# An antibody Fv against a Halothiobacillus NYN domain-containing protein

The target is an NYN domain-containing protein from Halothiobacillus.

Target sequence: MIVQAVWVDLAALFDFQPDDKLVLFPDALDAFEQWRALELKVVGITADVRRYGSRLSSVFDETFVVIDRPLPQWRQMETWLDLAQEMAVSPEQIVFITSTPMLMSFARRAGLRTVGVLRDPHTMAVLDGYWVDSLTDIDWQDPRFFE

Starting Fv, with heavy chain (HC) and light chain (LC) each numbered sequentially: VH: EVQLVQSGAEVKKPGASVKVSCKASGYTFTSSRIYWVRQAPGQGLEWIGEITPLRGRTNFNEKFKSRATLTVDTSTSTAYLELSSLRSEDTAVYYCARTGGSGYWGQGTLVTVSS VL: DIQMTQSPSSLSASVGDRVTITCKASQNVGLWLAWFQQKPGKAPKGLIRSASYLESGVPSRFSGSGSGTDFTLTISSLQPEDFATYYCQQLSNRPYTFGQGTKVEIK

Folding the sequences together gives this model.
């Protein structure tokens, strides 16, 4: 597998419920274990780490690296490329996972492989690319992850 | 409150085995990996290995792989390190640590190996 | 195995001093670096994860920086409770190796 890293949008891992509860999506822990079993470097990205408080450290260990950049920076191709270089990986060695079609398109333009996860029913009408219902449905044997 | 409470000090002869327990409380035991780390007297820290309680998957520092066994009992929220074929250089304080955040280490278990 | 080398091995400092400890990895570890504090007879305590993120409850006088192979822990104004041994640990590749430690002593 050419893929060396998973970069995951933190919004794809945590459900912001209407009653001000922040809970982990049911598939998140199993997905993290799967990625670690594949020896993938795991990076969580966000536009505002403060939204998650201490929940990140209570759920994910120190092998889960967190990157916090303001949303306008994620629109810039250079942000993705510079981070990839800092981590000594090329963009094609990264699978970016998000529930947000706009972020998916930014990462794709920078050359990252992308997977969408359906978290909001309103996103179904505009989907382009590879989308799954659950993080554990990603087929890591798919040829798109080999070359 | 997260707590990791380890079993008491052990004195062993060369060639014996030791089994250190680490009882976790204050969090969902299956949500985090348990690391095992040791520290010889006056020395630095050495990573021994890890176990994922959810699936029992282990990874070891190759130095210990042939002699170390990591297990969990999810019904008691307890992790175990067993180290066999003990040598005098295995004399150390053995720590369990839940990954993530400050203060998630056990109190340590002194294992003394002497003839 | 990735070798982690800390500098200095020990230092003497006064309360109020700015203290800088460096950690160098033998290969690129990206941002997969944590810092720990250990006082005599105690278990280590996590200070920083992901090279620069302060753990909960850690005073803001502690900061971390760096990426790749070169990392720095800084204490902006040393306090009496900060006299301890400090360790870095890489979490990029197994085994997750530690630096040899930096002892910070009262001058």
């Amino acid at each position: 597998m050419i893929v060396q890293a998973v970069w995951v949008d933190l919004a794809a891992l945590f459900d912001f419920q209407p009653d001000d509860k922040l809970v982990l999506f049911p598939d998140a822990l199993d997905a993290f274990e799967q990625w670690r079993a594949l020896e993938l470097k795991v990076v969580g990205i966000t536009a505002d780490v403060r939204r998650y408080g201490s929940r990140l450290s209570s759920v994910f260990d120190e092998t889960f690296v967190v990157i916090d950049r303001p949303l306008p920076q994620w629109r810039q191709m250079e942000t993705w490329l510079d981070l990839a270089q800092e981590m000594a990986v090329s963009p094609e060695q990264i699978v970016f996972i998000t529930s947000t079609p706009m972020l998916m398109s930014f990462a794709r333009r920078a050359g990252l492989r992308t997977v969408g996860v359906l978290r909001d029913p309103h996103t179904m009408a505009v989907l382009d690319g590879y989308w799954v219902d659950s993080l554990t449905d990603i087929d890591w044997q798919d040829p798109r992850f080999f070359e | 409150e997260v707590q990791l409470v380890q079993s008491g000090a052990e004195v062993k002869k060369p060639g014996a085995s030791v089994k250190v327990s680490c009882k976790a409380s204050g969090y969902t035991f299956t949500s985090s990996r348990i690391y095992w780390v040791r520290q010889a007297p006056g020395q630095g820290l050495e990573w021994i290995g890890e176990i994922t309680p959810l699936r029992g998957r282990t990874n070891f520092n190759e130095k210990f792989k042939s002699r170390a066994t990591l297990t969990v009992d999810t019904s008691t929220s307890t992790a175990y390190l067993e180290l066999s074929s003990l040598r005098s250089e295995d004399t150390a304080v053995y720590y369990c640590a839940r990954t993530g955040g400050s203060g998630y280490w056990g109190q340590g278990t002194l294992v003394t190996v002497s003839s | 195995d990735i070798q982690m080398t800390q500098s200095p091995s020990s230092l003497s400092a006064s309360v109020g001093d700015r203290v800088t400890i460096t950690c160098k990895a033998s290969q690129n570890v990206g941002l997969w670096l944590a810092w720990f504090q250990q006082k005599p007879g105690k278990a280590p305590k996590g200070l920083i994860r992901s090279a620069s993120y302060l753990e909960s409850g850690v005073p803001s006088r502690f900061s971390g920086s760096g990426s790749g192979t070169d990392f720095t822990l800084t204490i902006s104004s040393l306090q009496p409770e900060d006299f301890a041994t400090y360790y870095c640990q890489q979490l990029s590749n197994r085994p997750y190796t530690f630096g040899q430690g930096t002892k910070v002593e009262i001058k």

All structures and outcomes here are computed predictions, and none has been tested by experiment.

## Around the target's R36 and S58

The first variant is LC Y96F. In CDR-L3, Y96 hydrogen-bonds to target R36 and rests against target T63. The variant scores far below the starting design, which remains the current lead.

F96 keeps the T63 contact, but without a hydroxyl it cannot make the bond to R36. Nearby, the LC S92 backbone loses its hydrogen bond to target K41, and LC R94 loses its salt bridge to target E39. The hydroxyl probably helps hold the whole loop in place.

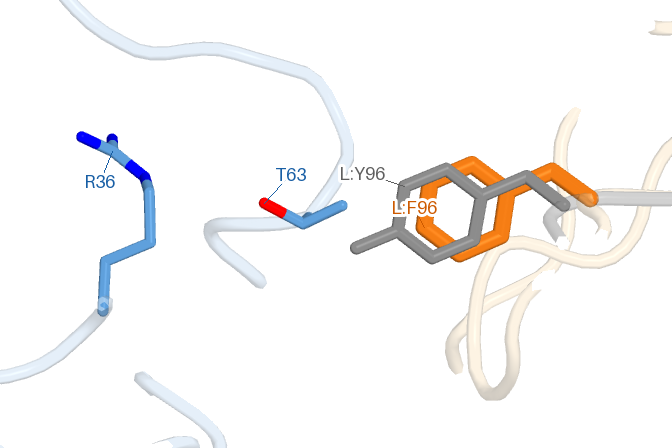
LC Y96F with target R36 and T63, showing the old side chain in gray, the new one in orange and target residues in blue. Here and below, any dashes link polar atoms that lie close in one sampled model; the text goes by what most predictions agree on, which may be fewer bonds.

HC S32R changes a CDR-H1 serine that only grazes target S58 and V59. This mutation is predicted to be severely damaging and is dropped. The complex can no longer be modelled with confidence, so there are no new contacts to interpret. One possibility is that arginine needs more room than this site offers.

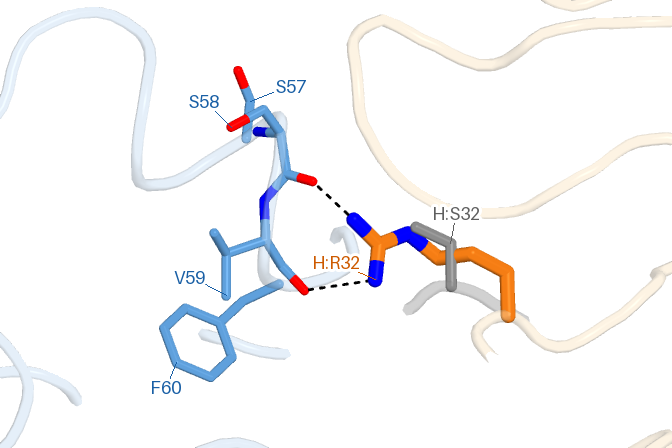
HC S32R with target S57, S58, V59 and F60.

Next comes HC T52K + LC L31I. T52, in CDR-H2, sits against target E33, while L31, in CDR-L1, touches the nonpolar target residues V65, I67 and M87. The pair scores far below the current lead, and neither mutation is kept.

Again, no reliable binding arrangement emerges. Lysine may be too long for a site that fits threonine, or isoleucine's branch near the backbone may disturb the packing. Because they arrive together, neither can be blamed individually.

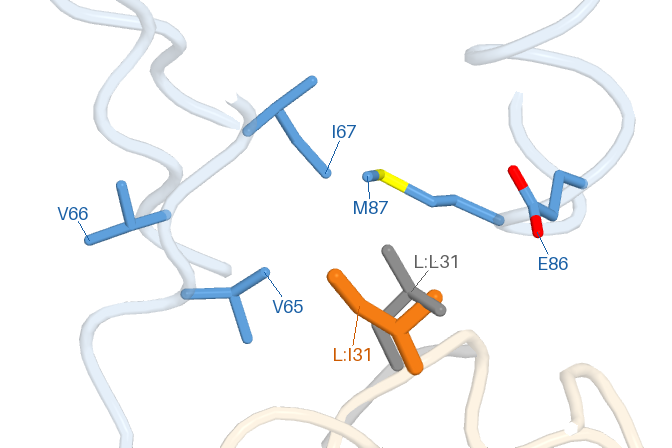
LC L31I, with the variant overlaid on the earlier design's pose, beside target V65, V66, I67, E86 and M87.

HC S31D + R33Y alters two CDR-H1 positions. S31 makes only glancing contact with target L29, S58 and V59. R33 forms a salt bridge with target D61 but also lies close to the positively charged target R36. The variant scores above the starting design and becomes the current lead.

D31 now leans on target L29, and Y33 packs against target F32 and R36. HC R55 also picks up contact with target E33, while the LC R94 salt bridge to target E39 disappears. Exchanging charge repulsion for aromatic packing plausibly outweighs the lost salt bridges, although the aspartate's share of the gain cannot be separated out.

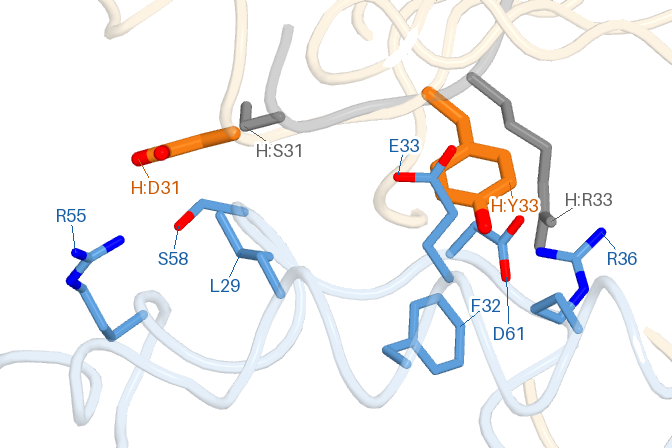
HC S31D + R33Y with the target's L29, F32, E33, R36, R55, S58 and D61.

## The target's S58 to V65 stretch and the patch around M87

In CDR-H3, HC R98H replaces an arginine that hydrogen-bonds to the backbone of target S58. The mutation is predicted to be tolerated, scoring about level with the current lead, and is not adopted.

H98 preserves that bond and also packs against S58. HC T99 gains contact with target S58 and a hydrogen bond to the target S57 backbone, and the HC S102 backbone bonds to target E62. A full positive charge seems unnecessary here, but the contacts do not explain why these additions bring no gain.

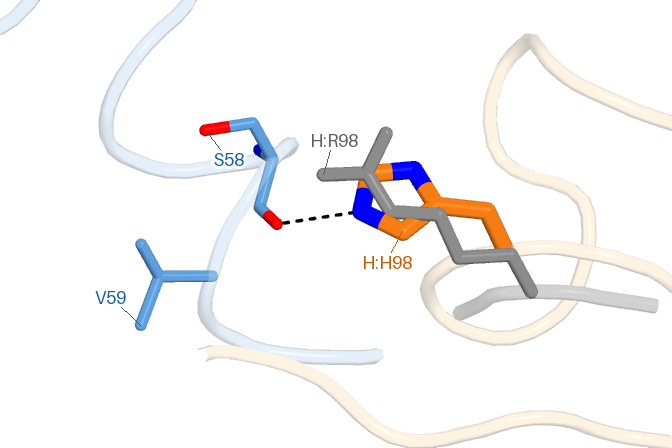
HC R98H with target S58 and V59.

LC W32Y changes a CDR-L1 tryptophan that spreads across target K41, V43, T63, V65 and M87 and hydrogen-bonds to the T63 backbone. The result scores below the current lead, so tryptophan stays.

Y32 retains most of the packing but loses V43, and its hydrogen bond goes to the target V42 backbone instead. LC L31 gains contact with target M87. The larger indole ring probably covers this surface better while placing its NH where the T63 backbone can accept it.

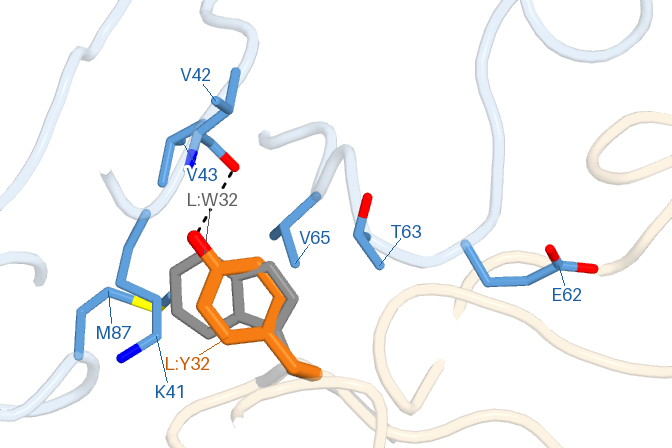
LC W32Y with target K41, V42, V43, E62, T63, V65 and M87.

LC R49Y is a framework mutation. R49 hydrogen-bonds to the backbone of target F60, D61 and F64 and lies against target E62. The substitution is predicted to be highly damaging, and the current lead stands.

Y49 makes no consistent contact with the target. Arginine's guanidinium group can donate hydrogen bonds to several backbone carbonyls at once, and its charge suits this acidic loop. A tyrosine hydroxyl is unlikely to replace either function.

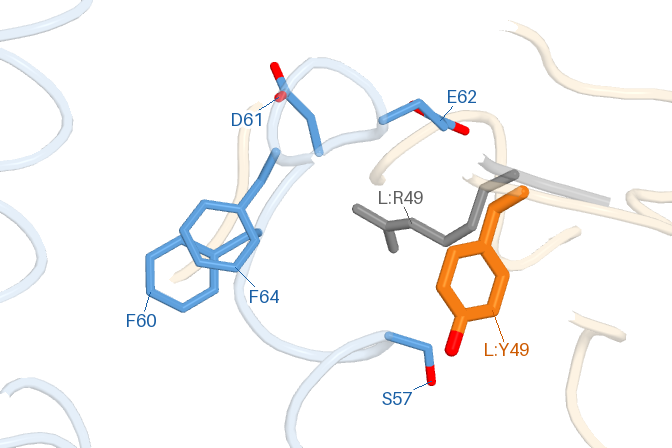
LC R49Y with target S57, F60, D61, E62 and F64.

LC L31F returns to the CDR-L1 leucine, which in the current lead touches target V65 and E86. This variant scores above the current lead and takes its place.

F31 keeps both neighbours and extends to target I67, L83 and M87, and the salt bridge between LC R94 and target E39 returns. The broad ring appears to fill this largely hydrophobic patch more completely than leucine does. The earlier isoleucine variant is compatible with that reading, though its HC mutation prevents a direct comparison.

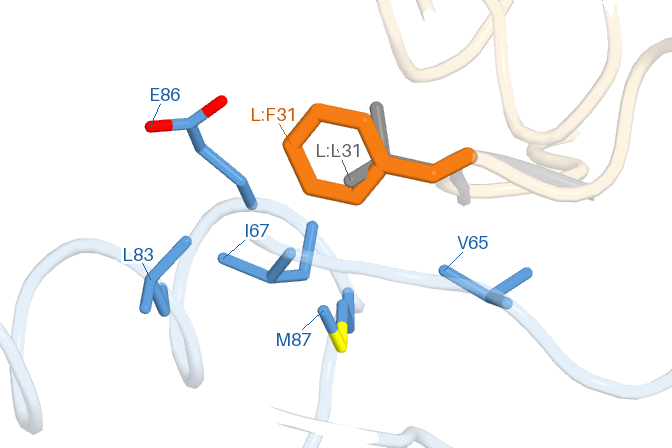
LC L31F with target V65, I67, L83, E86 and M87.

In CDR-L3, LC L91D replaces a leucine that lies against target E62 and T63. It scores far below the current lead and is discarded. No dependable model of the complex is obtained. A likely cause is that aspartate gives up nonpolar packing while placing a negative charge near target D61 and E62.

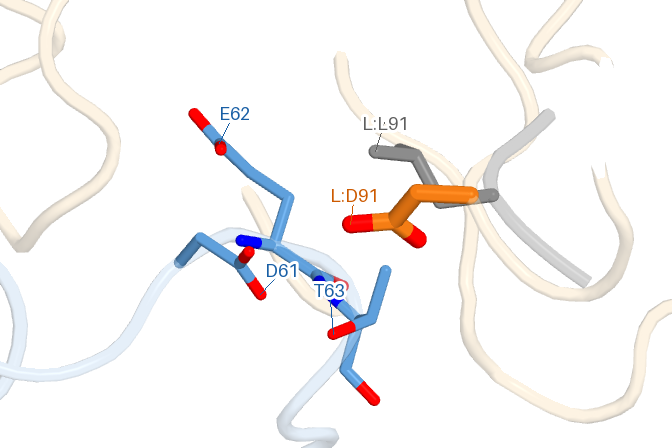
LC L91D, with the variant overlaid on the earlier design's pose, beside target D61, E62 and T63.

## CDR-H3 and the adjoining LC surface

HC T99N changes a CDR-H3 threonine that rests on target D61. The mutation is predicted to be advantageous and is carried forward into the current lead.

N99 keeps the D61 contact, adds packing with target F60, and hydrogen-bonds to the backbone of target S57 and S58. Elsewhere, HC S102 bonds to target E62 and LC Y53 settles against target V66. Asparagine's amide reaches farther than threonine's hydroxyl, which probably lets it engage the exposed backbone at the end of this target helix.

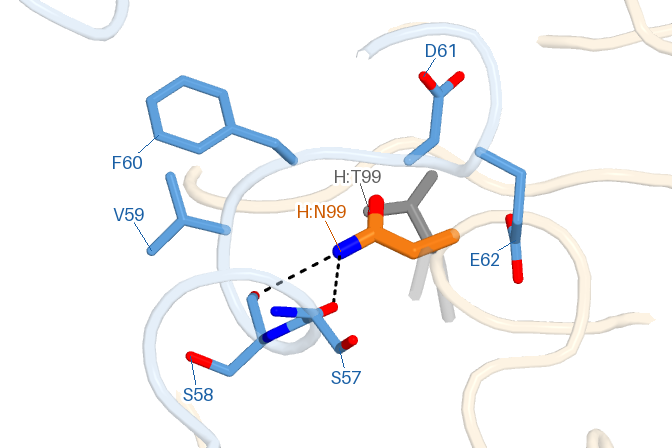
HC T99N with target S57, S58, V59, F60, D61 and E62.

LC R49Y is now tried with LC F31 and HC N99 in place. Here R49 hydrogen-bonds to target S57 as well as to the backbone of target F60, D61 and F64, and it still touches target E62. The variant scores below the current lead, by a smaller margin than last time, and arginine is retained.

Y49 finds some packing on target V66 but replaces none of the hydrogen bonds. HC N99 also loses its bond to the target S58 backbone, LC E55 its bond to target S57, and LC S50 its packing on V66. Both results suggest that this loop needs arginine's hydrogen-bond donors more than it needs a ring.

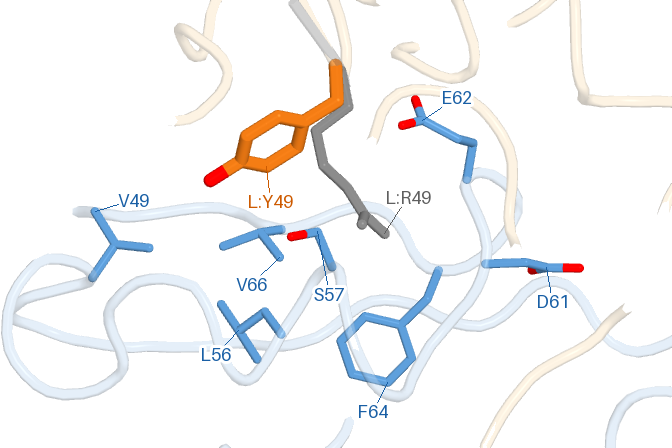
LC R49Y with target V49, L56, S57, D61, E62, F64 and V66.

LC N28H alters a CDR-L1 asparagine that just brushes target E86 and A88. The change is predicted to be tolerated but offers no advantage, so the current lead is unchanged. H28 lies against target M87 and A88, while LC S50 loses its packing on target V66. These shifts may offset each other, or this peripheral position may simply contribute little.

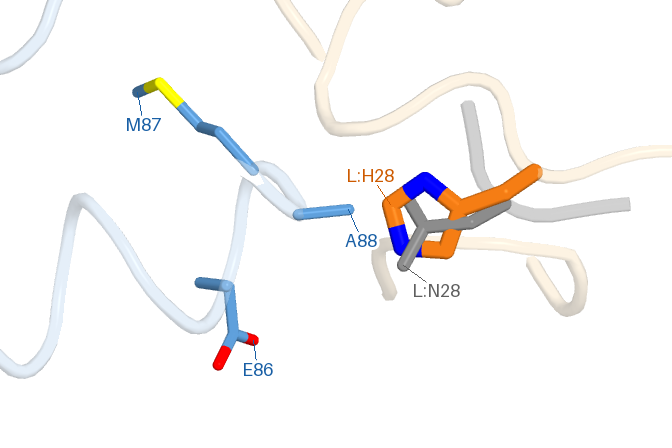
LC N28H with target E86, M87 and A88.

## Contacts with the target's D30, D61 and V66

HC Y35H + R55L changes residues in CDR-H1 and CDR-H2. Y35 both hydrogen-bonds to and packs against target D61, while R55 forms a salt bridge with target D30 and touches target E33. Together the mutations are predicted to be damaging, and both are left behind.

H35 keeps the hydrogen bond to D61 but loses the packing. L55 still touches E33 but has no charge to pair with D30. Either loss could account for the decline.

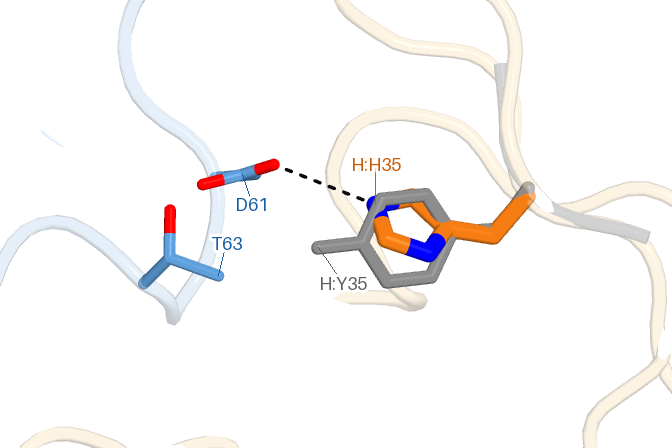
HC Y35H with target D61 and T63.

HC R98K + LC S50K places a lysine in each chain. R98 now rests against target S58. S50, in CDR-L2, sits on target V65 and V66 and hydrogen-bonds to the V66 backbone. This variant scores far below the current lead and is not kept.

Its placement on the target is too uncertain to assign contacts. A long, charged side chain could crowd the valines beside LC position 50. Histidine was tolerated at HC position 98, but that does not show that lysine would be, so the cause remains unresolved.

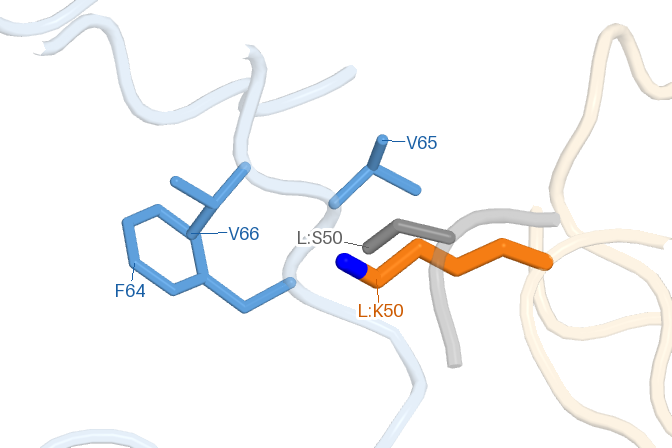
LC S50K with target F64, V65 and V66.

## The whole interface

The best design overall carries HC S31D + R33Y + T99N and LC L31F. It scores far above the starting design, and its interface is predicted with confidence.

Final sequence: VH: EVQLVQSGAEVKKPGASVKVSCKASGYTFTDSYIYWVRQAPGQGLEWIGEITPLRGRTNFNEKFKSRATLTVDTSTSTAYLELSSLRSEDTAVYYCARNGGSGYWGQGTLVTVSS VL: DIQMTQSPSSLSASVGDRVTITCKASQNVGFWLAWFQQKPGKAPKGLIRSASYLESGVPSRFSGSGSGTDFTLTISSLQPEDFATYYCQQLSNRPYTFGQGTKVEIK

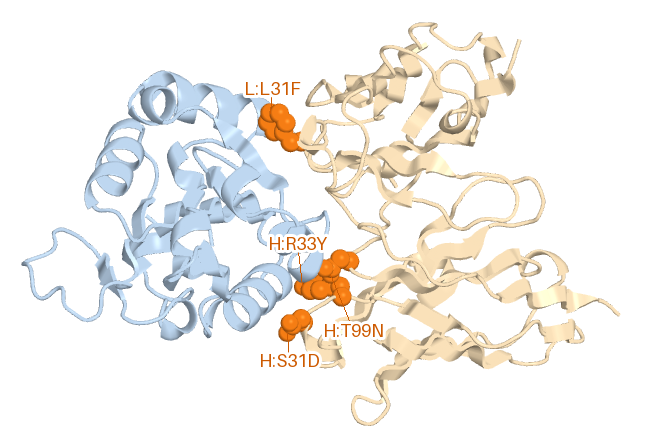
The whole final complex, with the target in pale blue, the binder in pale orange and side chains that differ from the start as orange spheres.

The predictions favor large aromatic side chains on the target's hydrophobic patch around V65 and M87, with phenylalanine at LC 31 and tryptophan at LC 32. Along target S57 to F64, they favor side chains that hydrogen-bond to backbone, namely arginine at LC 49 and asparagine at HC 99. Leucine at LC 91 supplies uncharged packing beside the acidic loop.

Near target R36, the modelled preference is for tyrosine at LC 96 and for tyrosine at HC 33, the latter tested only together with HC D31. HC R55 and R57 complement target D30 and E33, and HC Y35 engages target D61, though their individual contributions are not isolated. HC 98 and LC 28 accept histidine without a predicted gain.

The predictions argue against removing the LC Y96 hydroxyl, shrinking LC W32, replacing LC R49 with tyrosine, or putting an acid at LC 91. Long, positively charged side chains in place of small ones also look risky, clearly at HC 32 and less certainly at HC 52 and LC 50.